Biochemist: The starting design is a nanobody, numbered sequentially along its chain: QVQLQESGGGLVQPGGSLRLSCAASGSISRRDLMGWYRQTPGNQRELVATISRIGNTNYADSLKGRFTISRENAENTVYLQMNSLKPEDTAIYYCKYSAFELDRPTAEYWGQGTQVTVSS

Its target is a putative anti-sigma factor and serine/threonine kinase from Thermomonosporaceae: MSWIPLGARTVPADPACVRPVRRWLAGLLAGRSPCVREITDDAVLLLSETLTNAVRYGSGPTVTCSVALLPDALHIEVTNRAGATLPHFVHDADAEHGRGLPILDALARAWGYRVLLQDHLSVWCEIETGRGR

The two are predicted to dock like this:
């Protein structure tokens, strides 16, 4: 079973870009199988929240979103330059206000992050597409 | 509008067990997260555990292996099984319900809390 890239998009680090990116993702998934289409709203919500957090807490001029299809899941990844303060889910001392963490825990079957070179941070998640798991 | 009803707290000796319950009612979302947090006097609330509708769990690292969260979706009820209780587990335990919807802020609801006291 292979990993199938569906698309990637780099946008300015600006809250105004969140809605166009949501539309872009919905468009990518509209041409896929029914099991992928069934999770479109969940995927859009996860991407929207993850992108919003990247814009809010990151630095640098842009954020990159990428989407790939796994045999039984959709993979979503958001990458940008990290800000002065890492996302709270990395060092979460504020249990009352998980920033992006609750949505990942609620909807993703798995999620994580990678600290990359040149202070970049990538946050990824997977949304199960199959039934009967 | 979500209402949370907590139960199961109490007094227990060290090494004992308690099972907390929290039932959610009202406008239940299909995109939600339920969990337990605890608070001691003078400290911030800290995560104990969360569980999603599909059964994904997240635990505070220090509590792995002693506490187990579970959930019955048909009744919108979350449970926390607490084993091998220690005096440092003494706290008010709060149920939290979070609902996630597109184009709306996350809705968060807290229970009133249930006291757990571990003391000889």
């Amino acid at each position: 079973m292979s990993w199938i890239p569906l698309g990637a998009r780099t946008v300015p680090a600006d809250p105004a870009c969140v809605r166009p990116v949501r539309r872009w993702l919905a468009g990518l998934l509209a041409g896929r199988s029914p099991c992928v289409r069934e999770i479109t709203d969940d995927a859009v919500l996860l991407l929207s929240e993850t992108l919003t957090n990247a814009v809010r807490y990151g630095s640098g001029p842009t954020v990159t979103c990428s989407v790939a299809l796994l045999p039984d899941a959709l993979h979503i990844e958001v990458t940008n330059r990290a800000g002065a303060t890492l996302p709270h889910f990395v060092h979460d001392a504020d249990a009352e206000h998980g920033r992006g963490l609750p949505i990942l825990d609620a909807l993703a079957r798995a999620w994580g992050y990678r600290v990359l070179l040149q202070d970049h941070l990538s946050v990824w998640c997977e949304i199960e597409t199959g039934r009967g798991r | 509008q979500v209402q949370l009803q907590e139960s199961g707290g109490g007094l227990v000796q060290p090494g004992g067990s308690l099972r907390l319950s929290c039932a959610a009612s009202g406008s239940i979302s299909r995109r939600d997260l339920m969990g337990w947090y605890r608070q001691t006097p003078g400290n911030q609330r800290e995560l104990v555990a969360t569980i999603s509708r599909i059964g994904n769990t997240n635990y505070a690292d220090s509590l792995k292996g002693r506490f187990t969260i579970s959930r019955e979706n048909a009744e919108n009820t979350v449970y926390l099984q607490m084993n091998s209780l220690k005096p440092e587990d003494t706290a008010i335990y709060y149920c939290k319900y979070s609902a996630f919807e597109l184009d709306r802020p996350t809705a968060e609801y807290w229970g009133q809390g249930t006291q757990v006291t571990v003391s000889s």

How does the nanobody sit?

Structural biologist: Every structure and binding outcome here is computed rather than measured. The binder lies mainly against helices. In CDR1, R30 and R31 meet an acidic patch, while L33 and CDR3's F100 cover the target's helix around A106. CDR2 sits alongside, and CDR3 extends to the target's L45 and R22.

Biochemist: Is R31D predicted to be enhancing, neutral or detrimental?

Structural biologist: Strongly detrimental. The binder's R31 forms salt bridges with the target's D41 and D42 and packs against its L107. Aspartate probably brings repulsion to that acidic patch, and the mutant has no reliable pose.

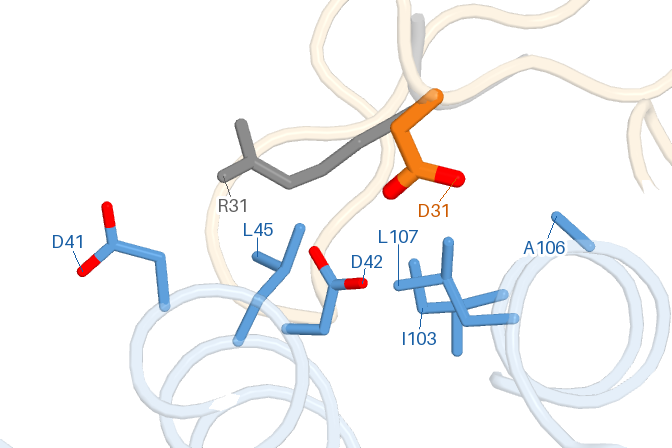
R31D near target D41, D42 and L107, with the old side chain gray, the new one orange and target residues blue. Each close-up shows one of several predicted models, with close polar atoms joined by dashes; a bond that most other predictions lack is treated as absent in the text.

Biochemist: Would R31F bind less well than the template, our best design so far?

Structural biologist: Yes, far less well in the prediction. Phenylalanine might suit the target's L107 but cannot pair with its aspartates, and no convincing complex emerges.

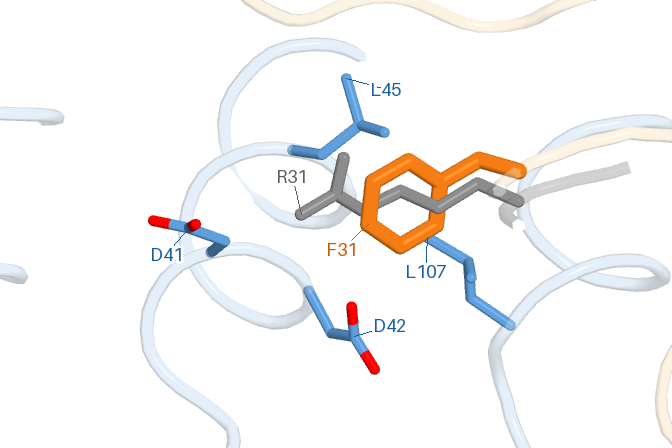
R31F near target D41, D42 and L107.

Biochemist: Characterise the outcome of T50I.

Structural biologist: Impaired predicted binding. This CDR2 threonine only grazes the target's D105. A larger, nonpolar group may sit poorly beside that carboxylate, but the mutant's placement is too uncertain to tell.

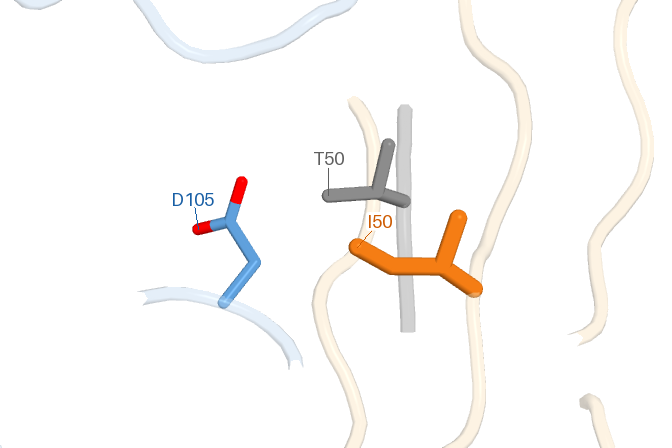
T50I beside target D105.

Biochemist: After L33E, does the binder attach better?

Structural biologist: No, it is modelled to attach much less well. The leucine rests on the target's P102, D105 and A106. Glutamate would put charge on a largely nonpolar surface, next to another acid, and the pose becomes unreliable.

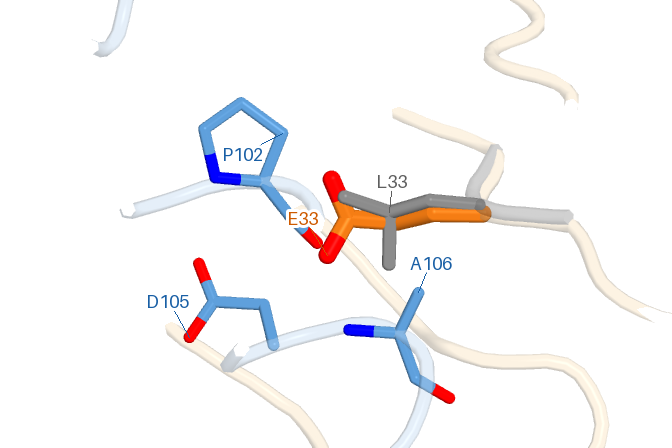
L33E near target P102, D105 and A106.

Biochemist: Is L33V expected to increase affinity?

Structural biologist: No, a large decrease is expected, again without a dependable pose. Valine is nonpolar but shorter, so the binder's position 33 seems to need leucine's reach and shape as well as its hydrophobicity.

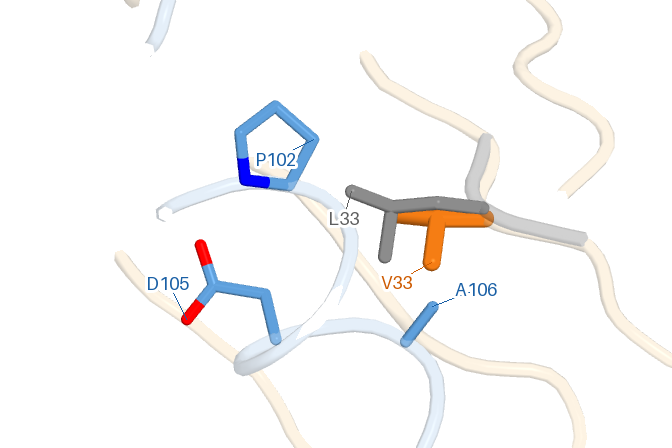
L33V near target P102, D105 and A106.

Biochemist: How would you classify L102V?

Structural biologist: Neutral for predicted affinity, so the template stays. This CDR3 leucine packs against the target's V44 and L45, whereas valine touches D41 and L45, apparently an adequate substitute. The binder's R30 also loses its salt bridge to the target's D42.

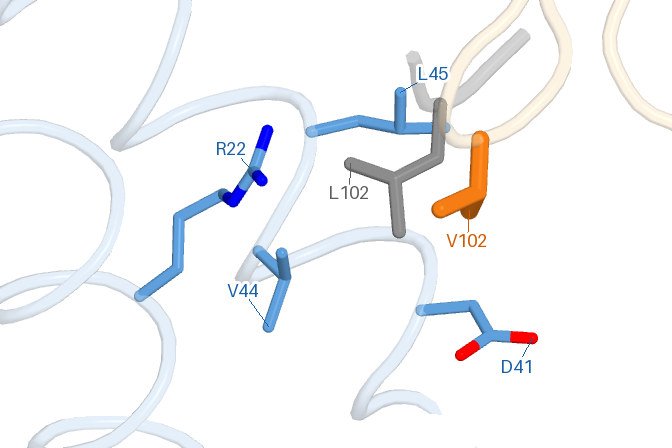
L102V near target D41, V44 and L45.

Biochemist: Would R30I weaken binding?

Structural biologist: No, it is predicted to bind about as well, and is not kept. Isoleucine gives up the bridge to the target's D42 and finds no lasting contact. That bridge seems dispensable, perhaps because the binder's R31 also serves this aspartate.

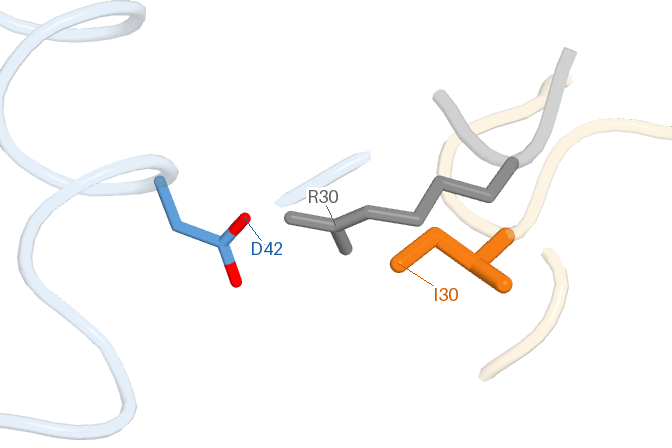
R30I beside target D42.

Biochemist: What is the outcome of S52L?

Structural biologist: Greatly impaired binding, as computed. This small CDR2 serine sits against the target's A106. Leucine probably needs more room than the helix allows, and no trustworthy pose results.

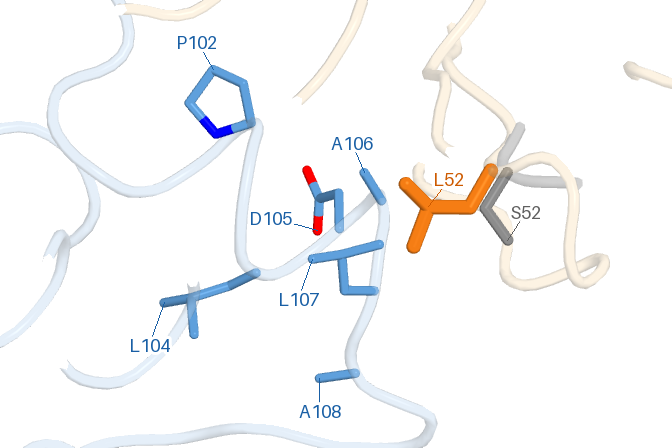
S52L near target D105, A106 and L107.

Biochemist: With R31K and L102Y together, does it attach better?

Structural biologist: No, much less well in the model, which cannot place the mutant reliably. Lysine keeps the charge but lacks arginine's broad, forked head for bridging the target's D41 and D42. Tyrosine may crowd its V44 and L45. Either mutation, or both, could be responsible.

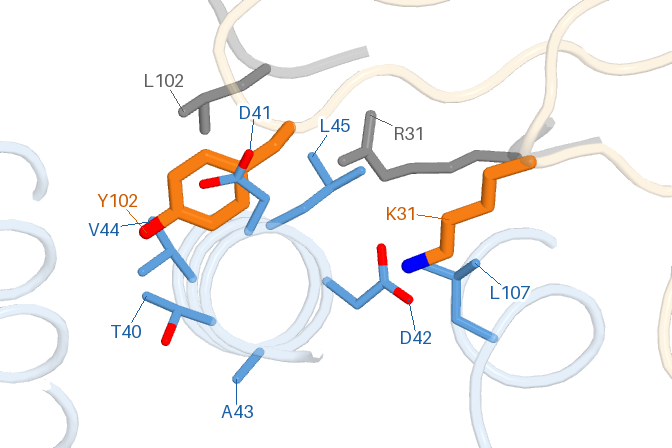
R31K and L102Y near target D41, D42, V44 and L45.

Biochemist: Should D103G raise affinity?

Structural biologist: No, a steep drop is expected. Glycine removes CDR3's salt bridge with the target's R22 and may also loosen the loop. The mutant finds no clear docking position.

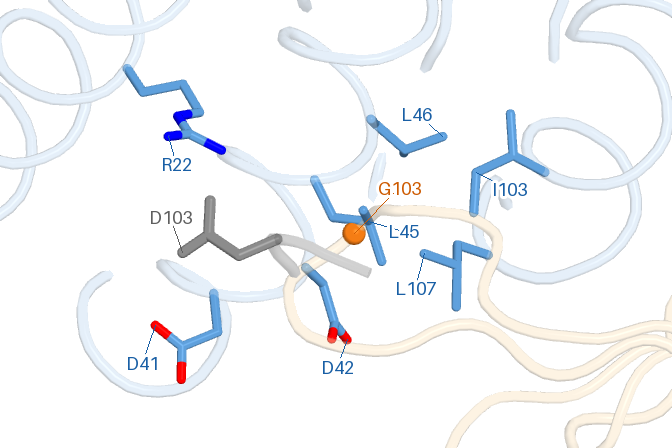
D103G, with target residues including R22 and L45.

Biochemist: Is R31Y with D103G enhancing, neutral or detrimental?

Structural biologist: Severely detrimental in the prediction, with no settled pose. The binder loses charged partners for the target's D41, D42 and R22. D103G alone already causes a large loss, so tyrosine's own effect is unclear.

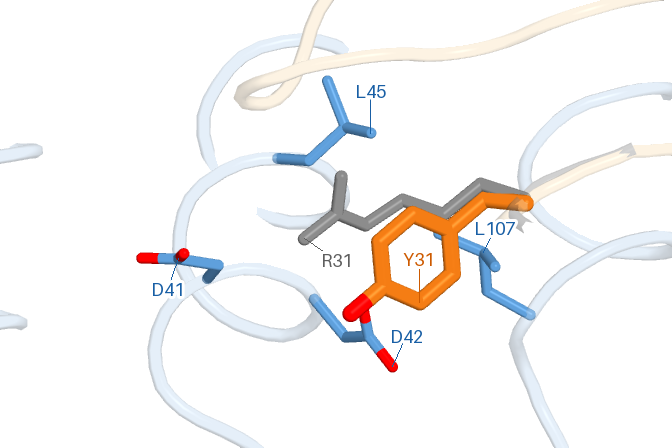
R31Y near target D41, D42 and L107.

Biochemist: Would N56Y bind less well than the template?

Structural biologist: No, it is predicted to bind better, and becomes the template. This CDR2 asparagine hydrogen-bonds to the backbone of the target's A108. Tyrosine instead packs against A108 and R109 and hydrogen-bonds to E128 and R131. A ring with a polar tip appears to suit this charged strand surface, even though the binder's R30 loses its bridge.

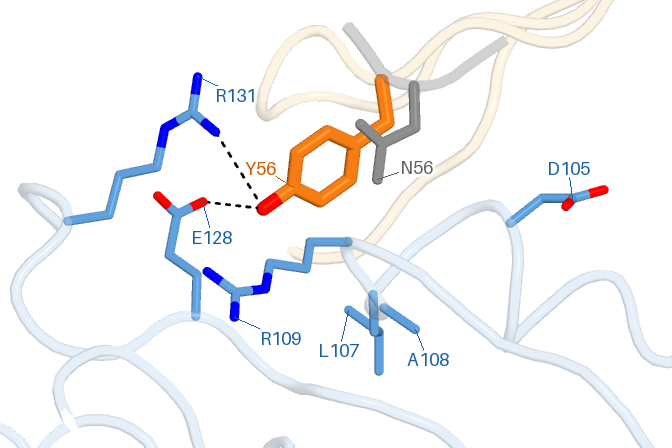
N56Y near target A108, R109, E128 and R131.

Biochemist: Characterise L33V combined with I54V.

Structural biologist: Sharply impaired predicted binding, with an uncertain pose. In CDR2, I54 has a backbone hydrogen bond to the target's R131, which valine could in principle keep. L33V alone is very damaging on the starting design, so shortened packing against the target's helix may be explanation enough.

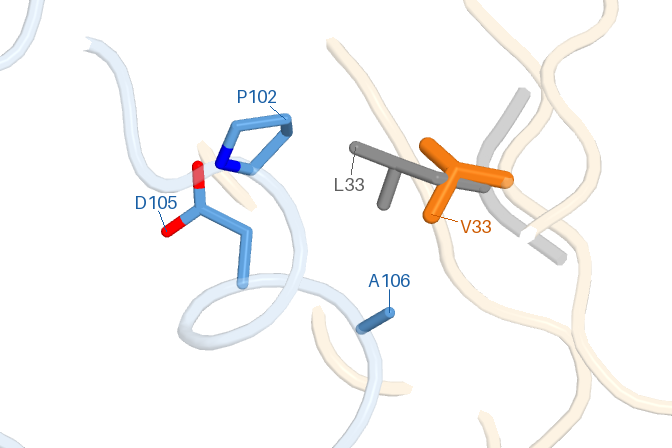
L33V near target P102, D105 and A106.

Biochemist: After I54K, does the binder attach better?

Structural biologist: Yes, it attaches better in the model, and this mutant becomes the template. The backbone bond to the target's R131 gives way to glancing contacts with D42 and E128. Lysine's charge may complement those acids, but such light contacts hardly explain the gain.

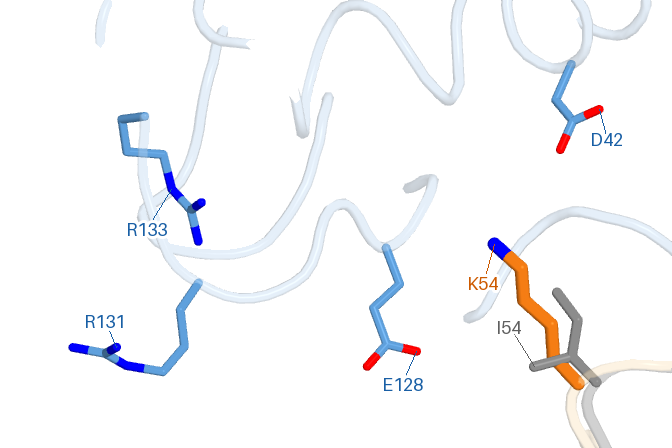
I54K near target D42, E128 and R131.

Biochemist: Is an affinity increase expected from L102W?

Structural biologist: No, a decrease is expected. In this template the leucine touches the target's R22, V44 and L45. Tryptophan adds D41, and the binder's framework R45 gains contact with the target's E96. However, the binder's R31 loses its bridge to D41, and its D103 loses one to the target's R19. The bulky ring may disturb its charged neighbours.

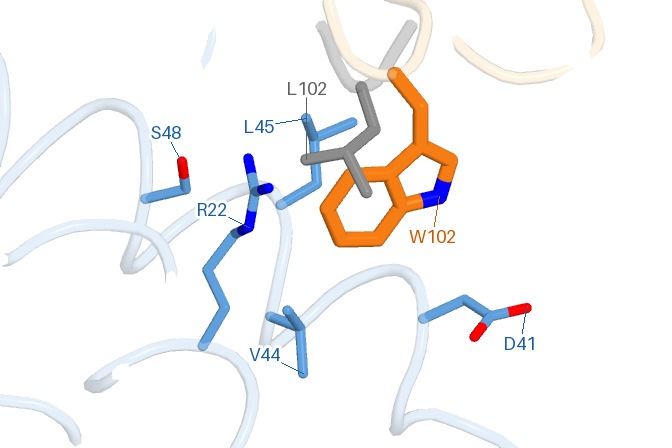
L102W near target R22, D41, V44 and L45.

Biochemist: How would you classify D32E with E108D?

Structural biologist: Enhancing for predicted affinity, so both are carried forward. CDR1's residue 32 just brushes the target's A106 before and after. CDR3's E108 lies near the target's like-charged D94, while the shorter aspartate makes no persistent contact. Reduced repulsion is plausible, but neither mutation appears alone, so the credit cannot be assigned.

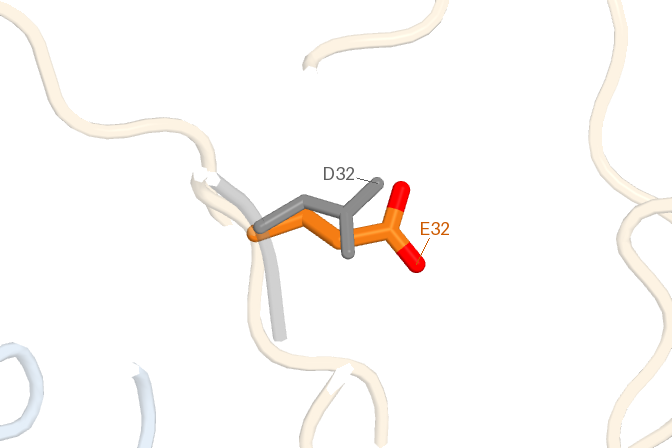
D32E, with no target residue close enough to draw.

Biochemist: Which design comes out best overall?

Structural biologist: The one carrying D32E, I54K, N56Y and E108D. It is predicted to bind far better than the start, with a confidently modelled interface.

Its sequence is: QVQLQESGGGLVQPGGSLRLSCAASGSISRRELMGWYRQTPGNQRELVATISRKGYTNYADSLKGRFTISRENAENTVYLQMNSLKPEDTAIYYCKYSAFELDRPTADYWGQGTQVTVSS

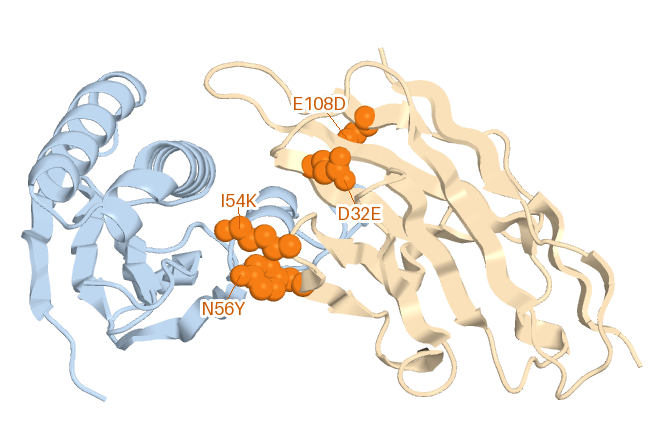
The final complex, with the target pale blue, the binder pale orange and side chains that differ from the start as orange spheres.

Biochemist: What does this target want from a binder?

Structural biologist: The predictions favor a snug helix contact flanked by complementary charges. The binder's R31 pairs with the target's D42, and its D103 with the target's R19 and R22. Between them, the binder's L33 and small S52 fit against the target's A106, as does F100, which is never varied. At the edge, the binder's Y56 offers a ring and hydroxyl to the target's R109 and E128, and lysine is preferred to isoleucine at binder position 54.

The binder's position 30 looks tolerant, and its position 102 accepts leucine or valine. The predictions argue against acidic or aromatic residues at binder position 31, shortening or charging 33, added bulk at 50, 52 or 102, and removing the carboxylate at 103.